# Shaping a minibinder for gamma-glutamylcyclotransferase

A tyrosine sits between an arginine and a glutamate on one helix of a Microbacteriaceae gamma-glutamylcyclotransferase, putting an aromatic ring between opposite charges. This enzyme is our target, and its partner is an 86-residue minibinder. Every structure and outcome here reflects a prediction model's view of the interface, not a lab measurement.

Target: MLDQPGVDDDAARTTHDVFSFGTLRQGSVQQAIYGGPVPTVPDSLVGWRLTTVRITDPAVIAASGSDEHPGIERSGDPADRVDGGVLTLDDGGLAATDRYESVGYERTSVVLASGREAWIYVPRPGVDA

Starting binder: MELKEYESTRIVKDANGKEVEVTRKARQDPENENVFHIAVIVDGKEYSMIVDLEKNKVKMFVDDNEEGRQSILAALKEMLRLLGKQ

Here is the predicted structure of the unmutated complex.
């Protein structure tokens, strides 16, 4: 009863921060994906701007229902910023988010205005603007 | 709200690269403007969801089928885009 191996094993409780400027911030989406709300706090990307990416891959258009996807790109201009929210997720939550965002997007790492490192989802390479 | 009802049918690739016909339907509940009924028909099987966008309540009918669950979530994403113009 005194031996509690793994109780303080933070590897099993590793968290991942995901920045979203879109629907992942909505309570109904979080309920559907995660089974409930997840910690979500405001944050921003500085030096980035919102864009619309034109999709030419027929499979992506068919799966998403649109030939235009919201996107985000690095602008290099510190006057540009994208406001959004940061979701704090466990490993299962990150995997669920990957599946939700997989049509046309891939995950990459950024540093937010707060100094926090987080994942964002960007259009896959080869998607035309 | 602009979305009262829509339906679309398209050919998509499943996880194995097989082309399948997918029909997505969504309609606003006639008695509660914040409630939406979503259905997806994939390979003859129907999956559905009822979502309350105000109260953030969701009920899914996907029969422990991960492909069905992902199909209905994709339909939710599309419906939200149509409602919010995202």
């Amino acid at each position: 009863m005194l031996d509690q191996p793994g109780v303080d094993d933070d590897a099993a409780r590793t968290t991942h921060d995901v920045f979203s400027f879109g629907t992942l911030r909505q309570g109904s989406v979080q309920q559907a994906i995660y089974g409930g709300p997840v910690p979500t706090v405001p944050d921003s990307l500085v030096g980035w701007r919102l864009t619309t990416v034109r999709i030419t891959d027929p499979a992506v258009i068919a799966a998403s229902g649109s030939d235009e996807h919201p996107g985000i790109e690095r602008s290099g201009d510190p006057a540009d910023r994208v406001d959004g929210g940061v979701l704090t997720l466990d490993d299962g939550g990150l995997a669920a988010t990957d599946r939700y965002e997989s049509v046309g997007y891939e995950r990459t790492s950024v540093v937010l205005a707060s100094g926090r490192e987080a994942w964002i989802y960007v259009p896959r390479p080869g998607v035309d603007a | 709200m602009e979305l009262k009802e829509y339906e679309s049918t398209r050919i998509v690739k499943d996880a194995n690269g097989k082309e399948v016909e997918v029909t997505r339907k969504a309609r606003q509940d006639p008695e509660n403007e914040n409630v939406f009924h979503i259905a997806v028909i994939v390979d003859g099987k129907e999956y559905s969801m009822i979502v309350d966008l105000e109260k953030n309540k969701v009920k899914m009918f996907v029969d422990d089928n991960e492909e069905g669950r992902q199909s209905i979530l994709a339909a939710l994403k599309e419906m939200l885009r149509l409602l919010g113009k995202q």

In each round, a script makes one or two swaps in the binder, working from the best design so far. Swaps carry forward only if they improve on it.

## Round 1: Gln70 to Glu, Lys77 to Ile

Q: On the binder's helix, Gln70 rests against target Arg99, while Lys77 lies on target Tyr100 and forms a salt bridge with Glu101. Does swapping both gain or lose affinity?

A: It loses a great deal of predicted affinity, and no reliable bound arrangement emerges. Removing the salt bridge is a plausible cause, though the two swaps cannot be judged separately.

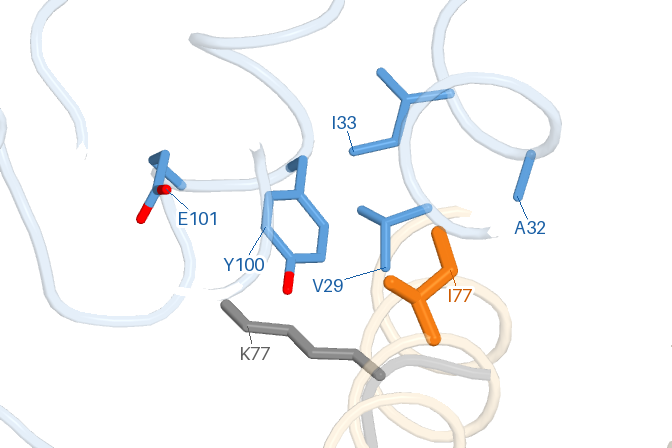
Lys77 to Ile near target Tyr100 and Glu101, with the old side chain gray, the new one orange and target residues blue. Throughout, dashed lines are the polar contacts of just the one model drawn; a bond that most other predictions lack is treated as absent in the text.

## Round 2: Val42 to Arg

Q: Val42, on the binder's third strand, has no lasting contact with the target. Does arginine strengthen, weaken or preserve binding?

A: It weakens binding, by this prediction. The arginine finds no consistent partner either, so the contacts do not explain the loss.

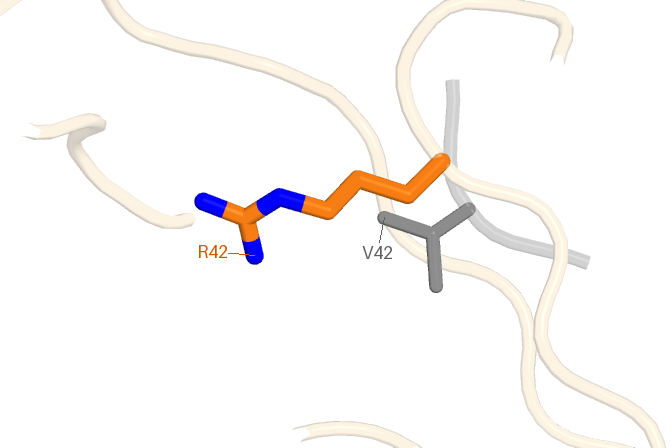
Val42 to Arg, with no target residue close enough to draw.

## Round 3: Arg10 to Ala, Leu76 to Tyr

Q: Arg10, on the binder's first strand, leans on target Ala62, and helix residue Leu76 grazes target Ala32. Do these swaps tighten or loosen binding?

A: They loosen it, as modelled. Tyr76 meets target Ser28 and Val29, hydrogen bonding to the serine, but Ala10 loses touch with the target and binder Leu73 leaves Ala32. Those losses may outweigh the gains.

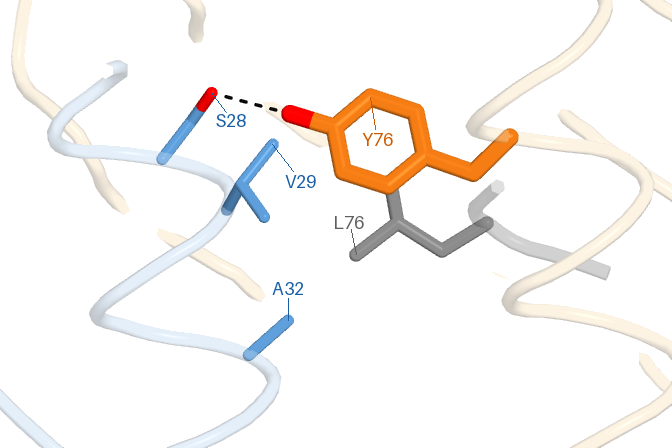
Leu76 to Tyr beside target Ser28, Val29 and Ala32.

## Round 4: Val22 to Met, Lys85 to Phe

Q: Neither Val22, on the binder's second strand, nor Lys85, in its tail, steadily touches the target. Does replacing them leave binding intact?

A: Yes, and predicted binding improves, so both swaps carry forward. Phe85 settles against target Gln26, while Met22 brushes target Ala62. The ring probably adds useful contact surface, but either swap could be responsible.

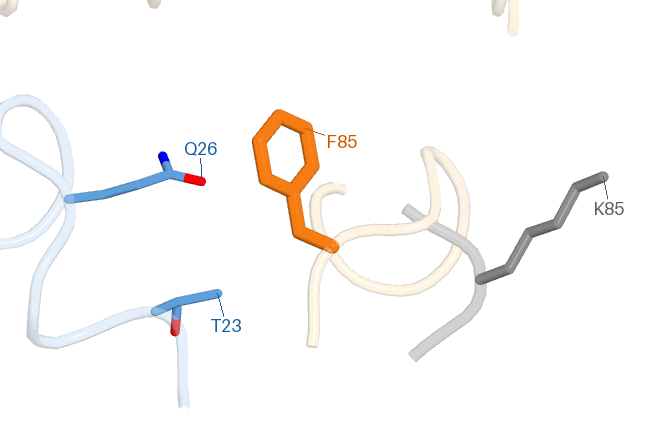
Lys85 to Phe near target Thr23 and Gln26, with the old binder overlaid on the new pose.

## Round 5: Leu80 to Asn

Q: Leu80, on the binder's helix, presses against target Thr23. Does affinity rise or fall with asparagine?

A: Computed affinity falls sharply, and the binder's placement becomes uncertain. A polar amide likely makes a poor substitute for leucine's hydrophobic packing.

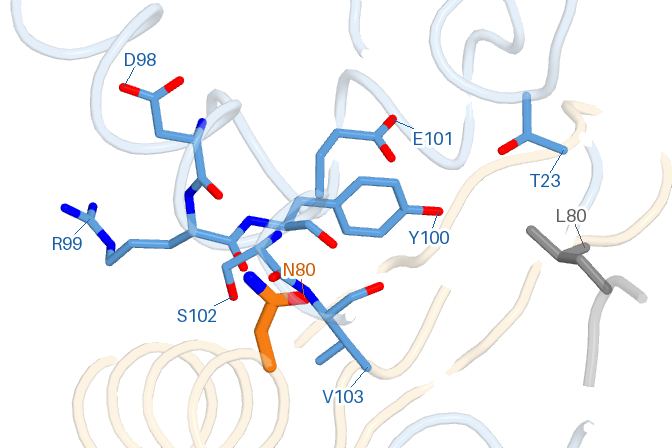
Leu80 to Asn, shown with target Thr23, Tyr100 and Glu101.

## Round 6: Arg81 to Tyr

Q: Late in the binder's helix, Arg81 lies against target Ser66. Should we expect stronger, weaker or unchanged binding from tyrosine?

A: Weaker, the prediction says. Tyr81 meets target Pro70 instead, while binder Arg10 and Arg24 lose their hydrogen bonds to the backbone of target Ala62 and Ala63. The ring may unsettle this whole edge of the interface.

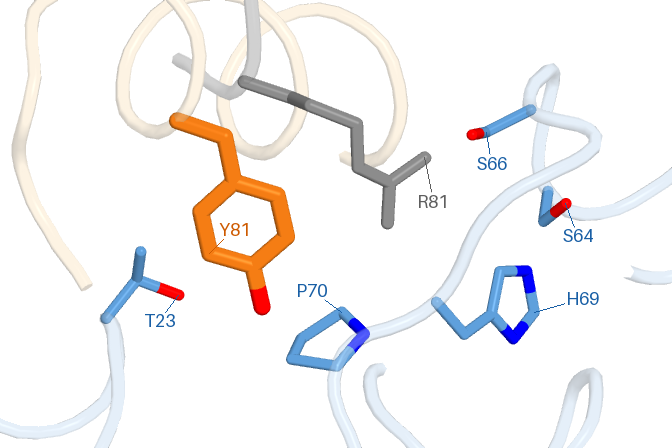
Arg81 to Tyr near target Ser64, Ser66 and Pro70.

## Round 7: Lys77 to Leu, Glu78 to Arg

Q: Binder Lys77 pairs with target Glu101 and lies along Tyr100, hydrogen bonding to its backbone. Binder Glu78 skims target Ser64 and Gly65. Is binding tighter or looser after both swaps?

A: Much looser in the model, which cannot place the binder with confidence. Leucine can form neither of the lysine's polar links, a likely cost, although Arg78 may also contribute.

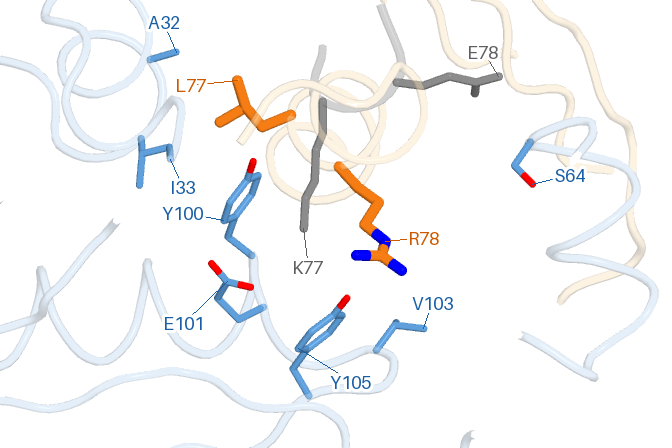
Lys77 to Leu and Glu78 to Arg, shown with target Ser64, Tyr100 and Glu101.

## Round 8: Val42 to Arg

Q: With Met22 and Phe85 in the binder, its Val42 still has no regular target partner. Does arginine leave binding intact in this setting?

A: No, it impairs predicted binding. Arg42 only just reaches target Ala62, and binder Arg10 and Arg24 lose their bonds to the target backbone. Another positive side chain may crowd or repel them.

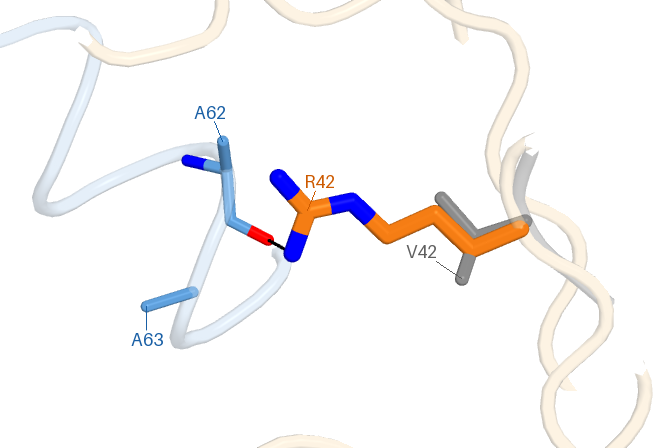
Val42 to Arg near target Ala62 and Ala63, with the old binder overlaid on the new pose.

## Round 9: Leu76 to Phe

Q: Binder Leu76 makes only glancing contact with target Ala32. Does phenylalanine gain or lose affinity?

A: It gains predicted affinity and joins the best design so far. Phe76 covers target Ser28, Val29 and Ala32, and binder Phe85 now also reaches target Thr23. A broad ring seems to suit these small side chains. Tyrosine reaches the same patch in round 3, where its hydroxyl or the loss of Arg10 could explain the different result.

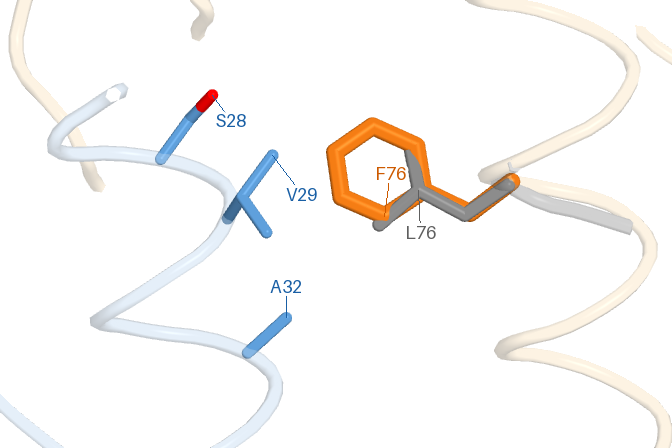
Leu76 to Phe beside target Ser28, Val29 and Ala32.

## Round 10: Arg81 to Tyr, Phe85 to Lys

Q: Binder Arg81 now bonds to the backbone of target Gly65 and touches Ser66, while binder Phe85 spans target Thr23 and Gln26. Do these swaps strengthen, weaken or preserve binding?

A: They weaken it greatly, by the model's estimate. Tyr81 has no stable contact, Lys85 makes a backbone hydrogen bond to Gln26, and binder Arg10 loses its bond to target Ala62. That new bond apparently cannot make up for everything surrendered.

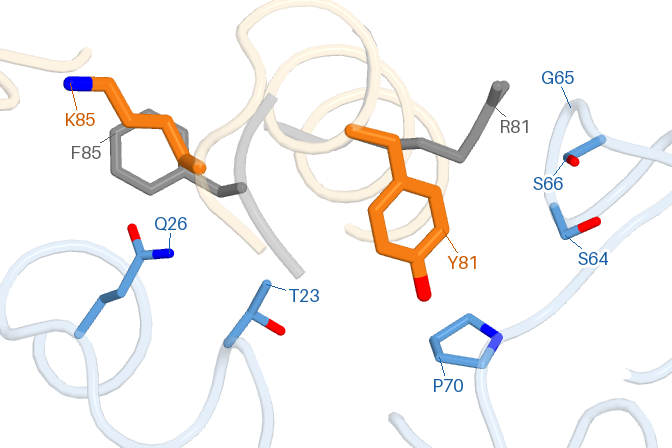
Arg81 to Tyr and Phe85 to Lys, shown with target Thr23, Gln26, Gly65 and Ser66.

## Round 11: Lys77 to Ile

Q: Binder Lys77 still contacts target Tyr100 and pairs with Glu101. Does isoleucine alone tighten or loosen binding?

A: Modelled binding loosens severely. Ile77 nestles against target Val29 and Tyr100, but the binder shifts. The salt bridge disappears, as do the one between binder Glu66 and target Arg99 and binder Arg10's hold on target Ala62. Hydrophobic contact seems unable to replace the lysine's charge, consistent with rounds 1 and 7.

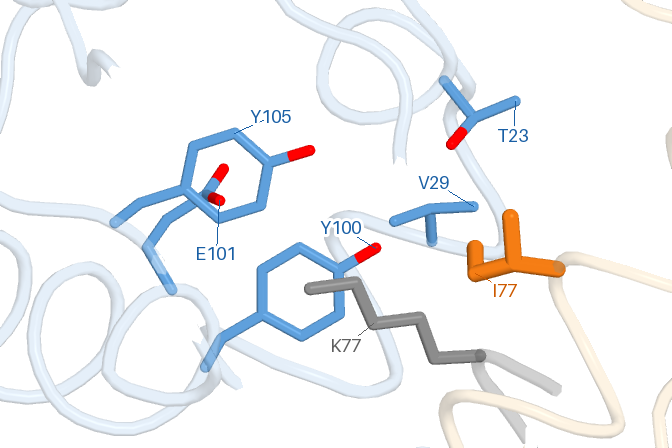
Lys77 to Ile near target Val29, Tyr100 and Glu101.

## Round 12: Leu73 to Arg, Phe76 to Leu

Q: On the binder's helix, Leu73 and Phe76 share target Ala32, with the ring extending over Ser28 and Val29. Does binding stay intact through both swaps?

A: No, predicted binding suffers badly, with no dependable pose. Earlier designs dock with Leu76, which casts suspicion on putting a charge into Leu73's nonpolar contact, but that swap is not tested alone.

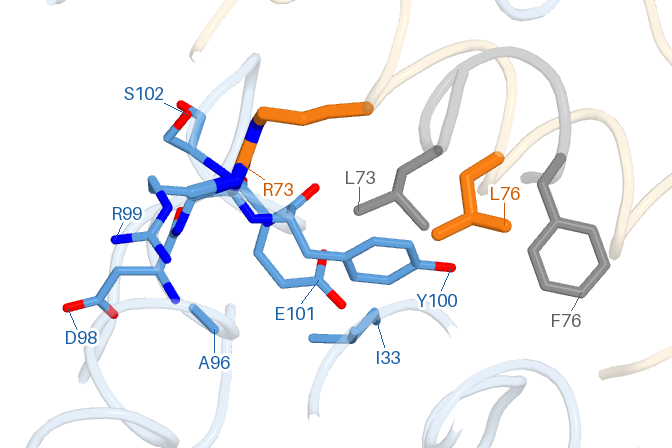
Leu73 to Arg and Phe76 to Leu, shown with target Ile33, Arg99 and Tyr100.

## Round 13: Arg10 to Glu, Leu80 to Val

Q: Binder Arg10 touches target Ala62 and bonds to its backbone, and binder Leu80 sits on target Thr23. Is affinity gained or lost?

A: Much of the computed affinity is lost. Val80 still reaches Thr23, but Glu10 disengages and binder Arg81 leaves target Gly65 and Ser66. Glutamate cannot donate arginine's hydrogen bond, which may matter, as may valine's shorter reach.

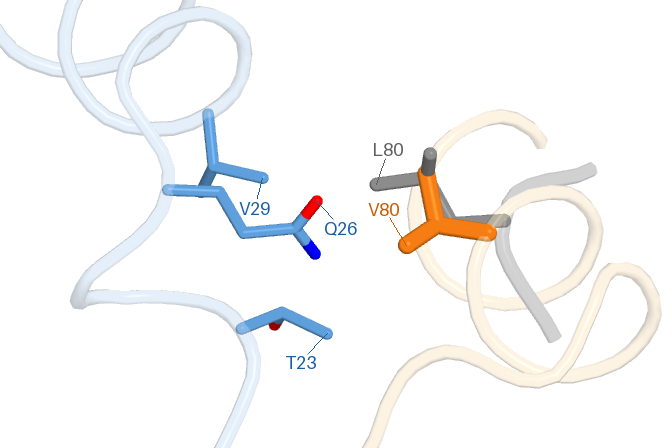
Leu80 to Val near target Thr23, Gln26 and Val29.

## Round 14: Arg24 to Met

Q: Arg24, on the binder's second strand, hydrogen bonds to the backbone of target Ala63. Does methionine strengthen, weaken or preserve binding?

A: It weakens predicted binding drastically. Met24 makes no persistent contact, and binder Arg81 again lets go. Methionine is long but has no side-chain donor, suggesting that the polar tip is what counts.

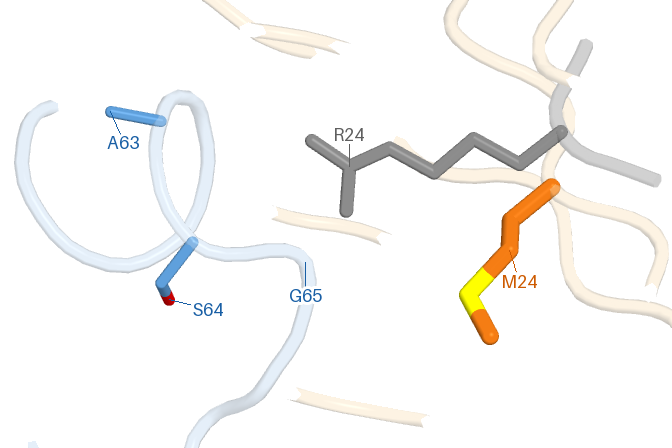
Arg24 to Met near target Ala63, Ser64 and Gly65.

## Round 15: Arg10 to Met, Glu78 to Val

Q: Binder Arg10 holds target Ala62, while binder Glu78 lightly brushes target Ser64 and Gly65. Do two nonpolar replacements tighten or loosen binding?

A: They loosen it, judging by the prediction. Val78 gains contact with Ser64, but binder positions 10 and 12 lose Ala62, and binder Arg81 detaches too. The trade looks unfavorable, though neither swap is isolated.

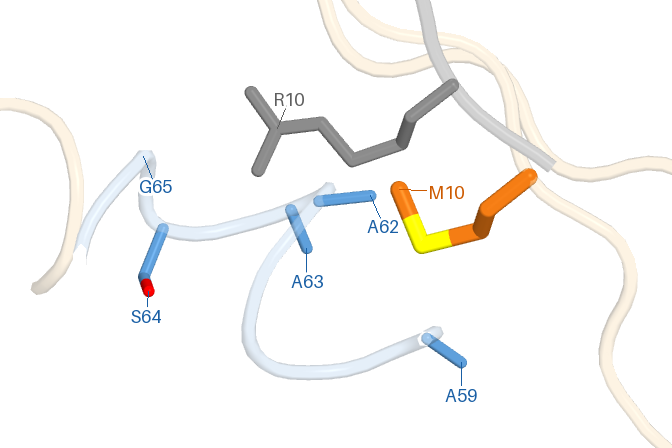
Arg10 to Met near target Ala59, Ala62 and Ala63.

## Round 16: Arg24 to Gln

Q: Binder Arg24 donates a hydrogen bond to the backbone of target Ala63. Does glutamine, also a donor, leave binding intact?

A: No, modelled binding is heavily impaired. Gln24 fails to engage, and binder Arg10 and Arg81 lose their hydrogen bonds as well. Polarity alone seems insufficient without arginine's reach or charge.

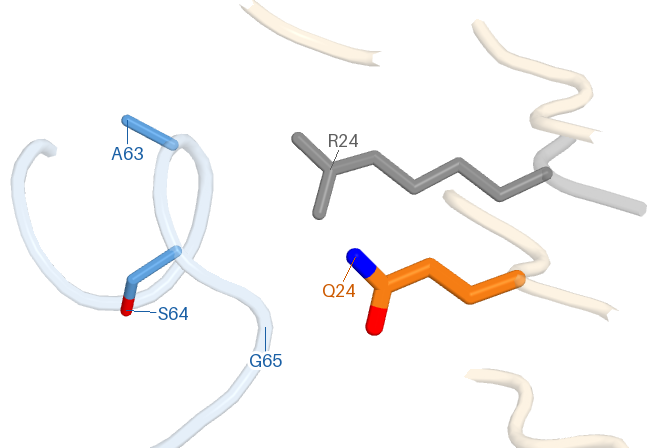
Arg24 to Gln near target Ala63, Ser64 and Gly65.

## What this target wants

The best design overall carries Val22 to Met, Leu76 to Phe and Lys85 to Phe. It is predicted to bind far better than the starting design, with a confidently modelled interface.

Final binder: MELKEYESTRIVKDANGKEVEMTRKARQDPENENVFHIAVIVDGKEYSMIVDLEKNKVKMFVDDNEEGRQSILAAFKEMLRLLGFQ

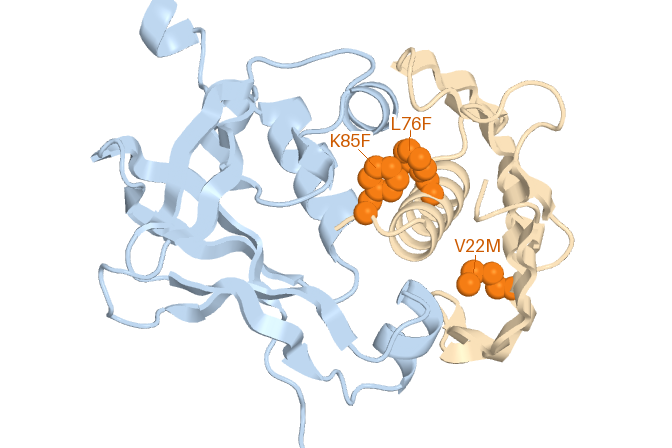
The final complex, with the target pale blue, the binder pale orange and the changed side chains as orange spheres.

The predictions favor a hydrophobic face on the binder's helix: Leu73 on target Ala32, Phe76 across target Ser28, Val29 and Ala32, and Leu80 on target Thr23. Binder Phe85, which arrives together with Met22, extends that face to target Gln26.

They also favor long, positive side chains alongside it. Binder Lys77 lies on target Tyr100 and pairs with Glu101, while binder Arg10, Arg24 and Arg81 bond to the backbone of target Ala62, Ala63 and Gly65, respectively. These arginines appear interdependent, since replacing one often dislodges another. Binder Asn56, Val58, Met60, Glu66 and Arg69 also line the interface, but their preferences go untested.

To follow the predictions, avoid nonpolar replacements for Lys77, polar or charged residues at 73 and 80, an extra arginine at 42, and swaps that give up the arginines' hold on the target backbone.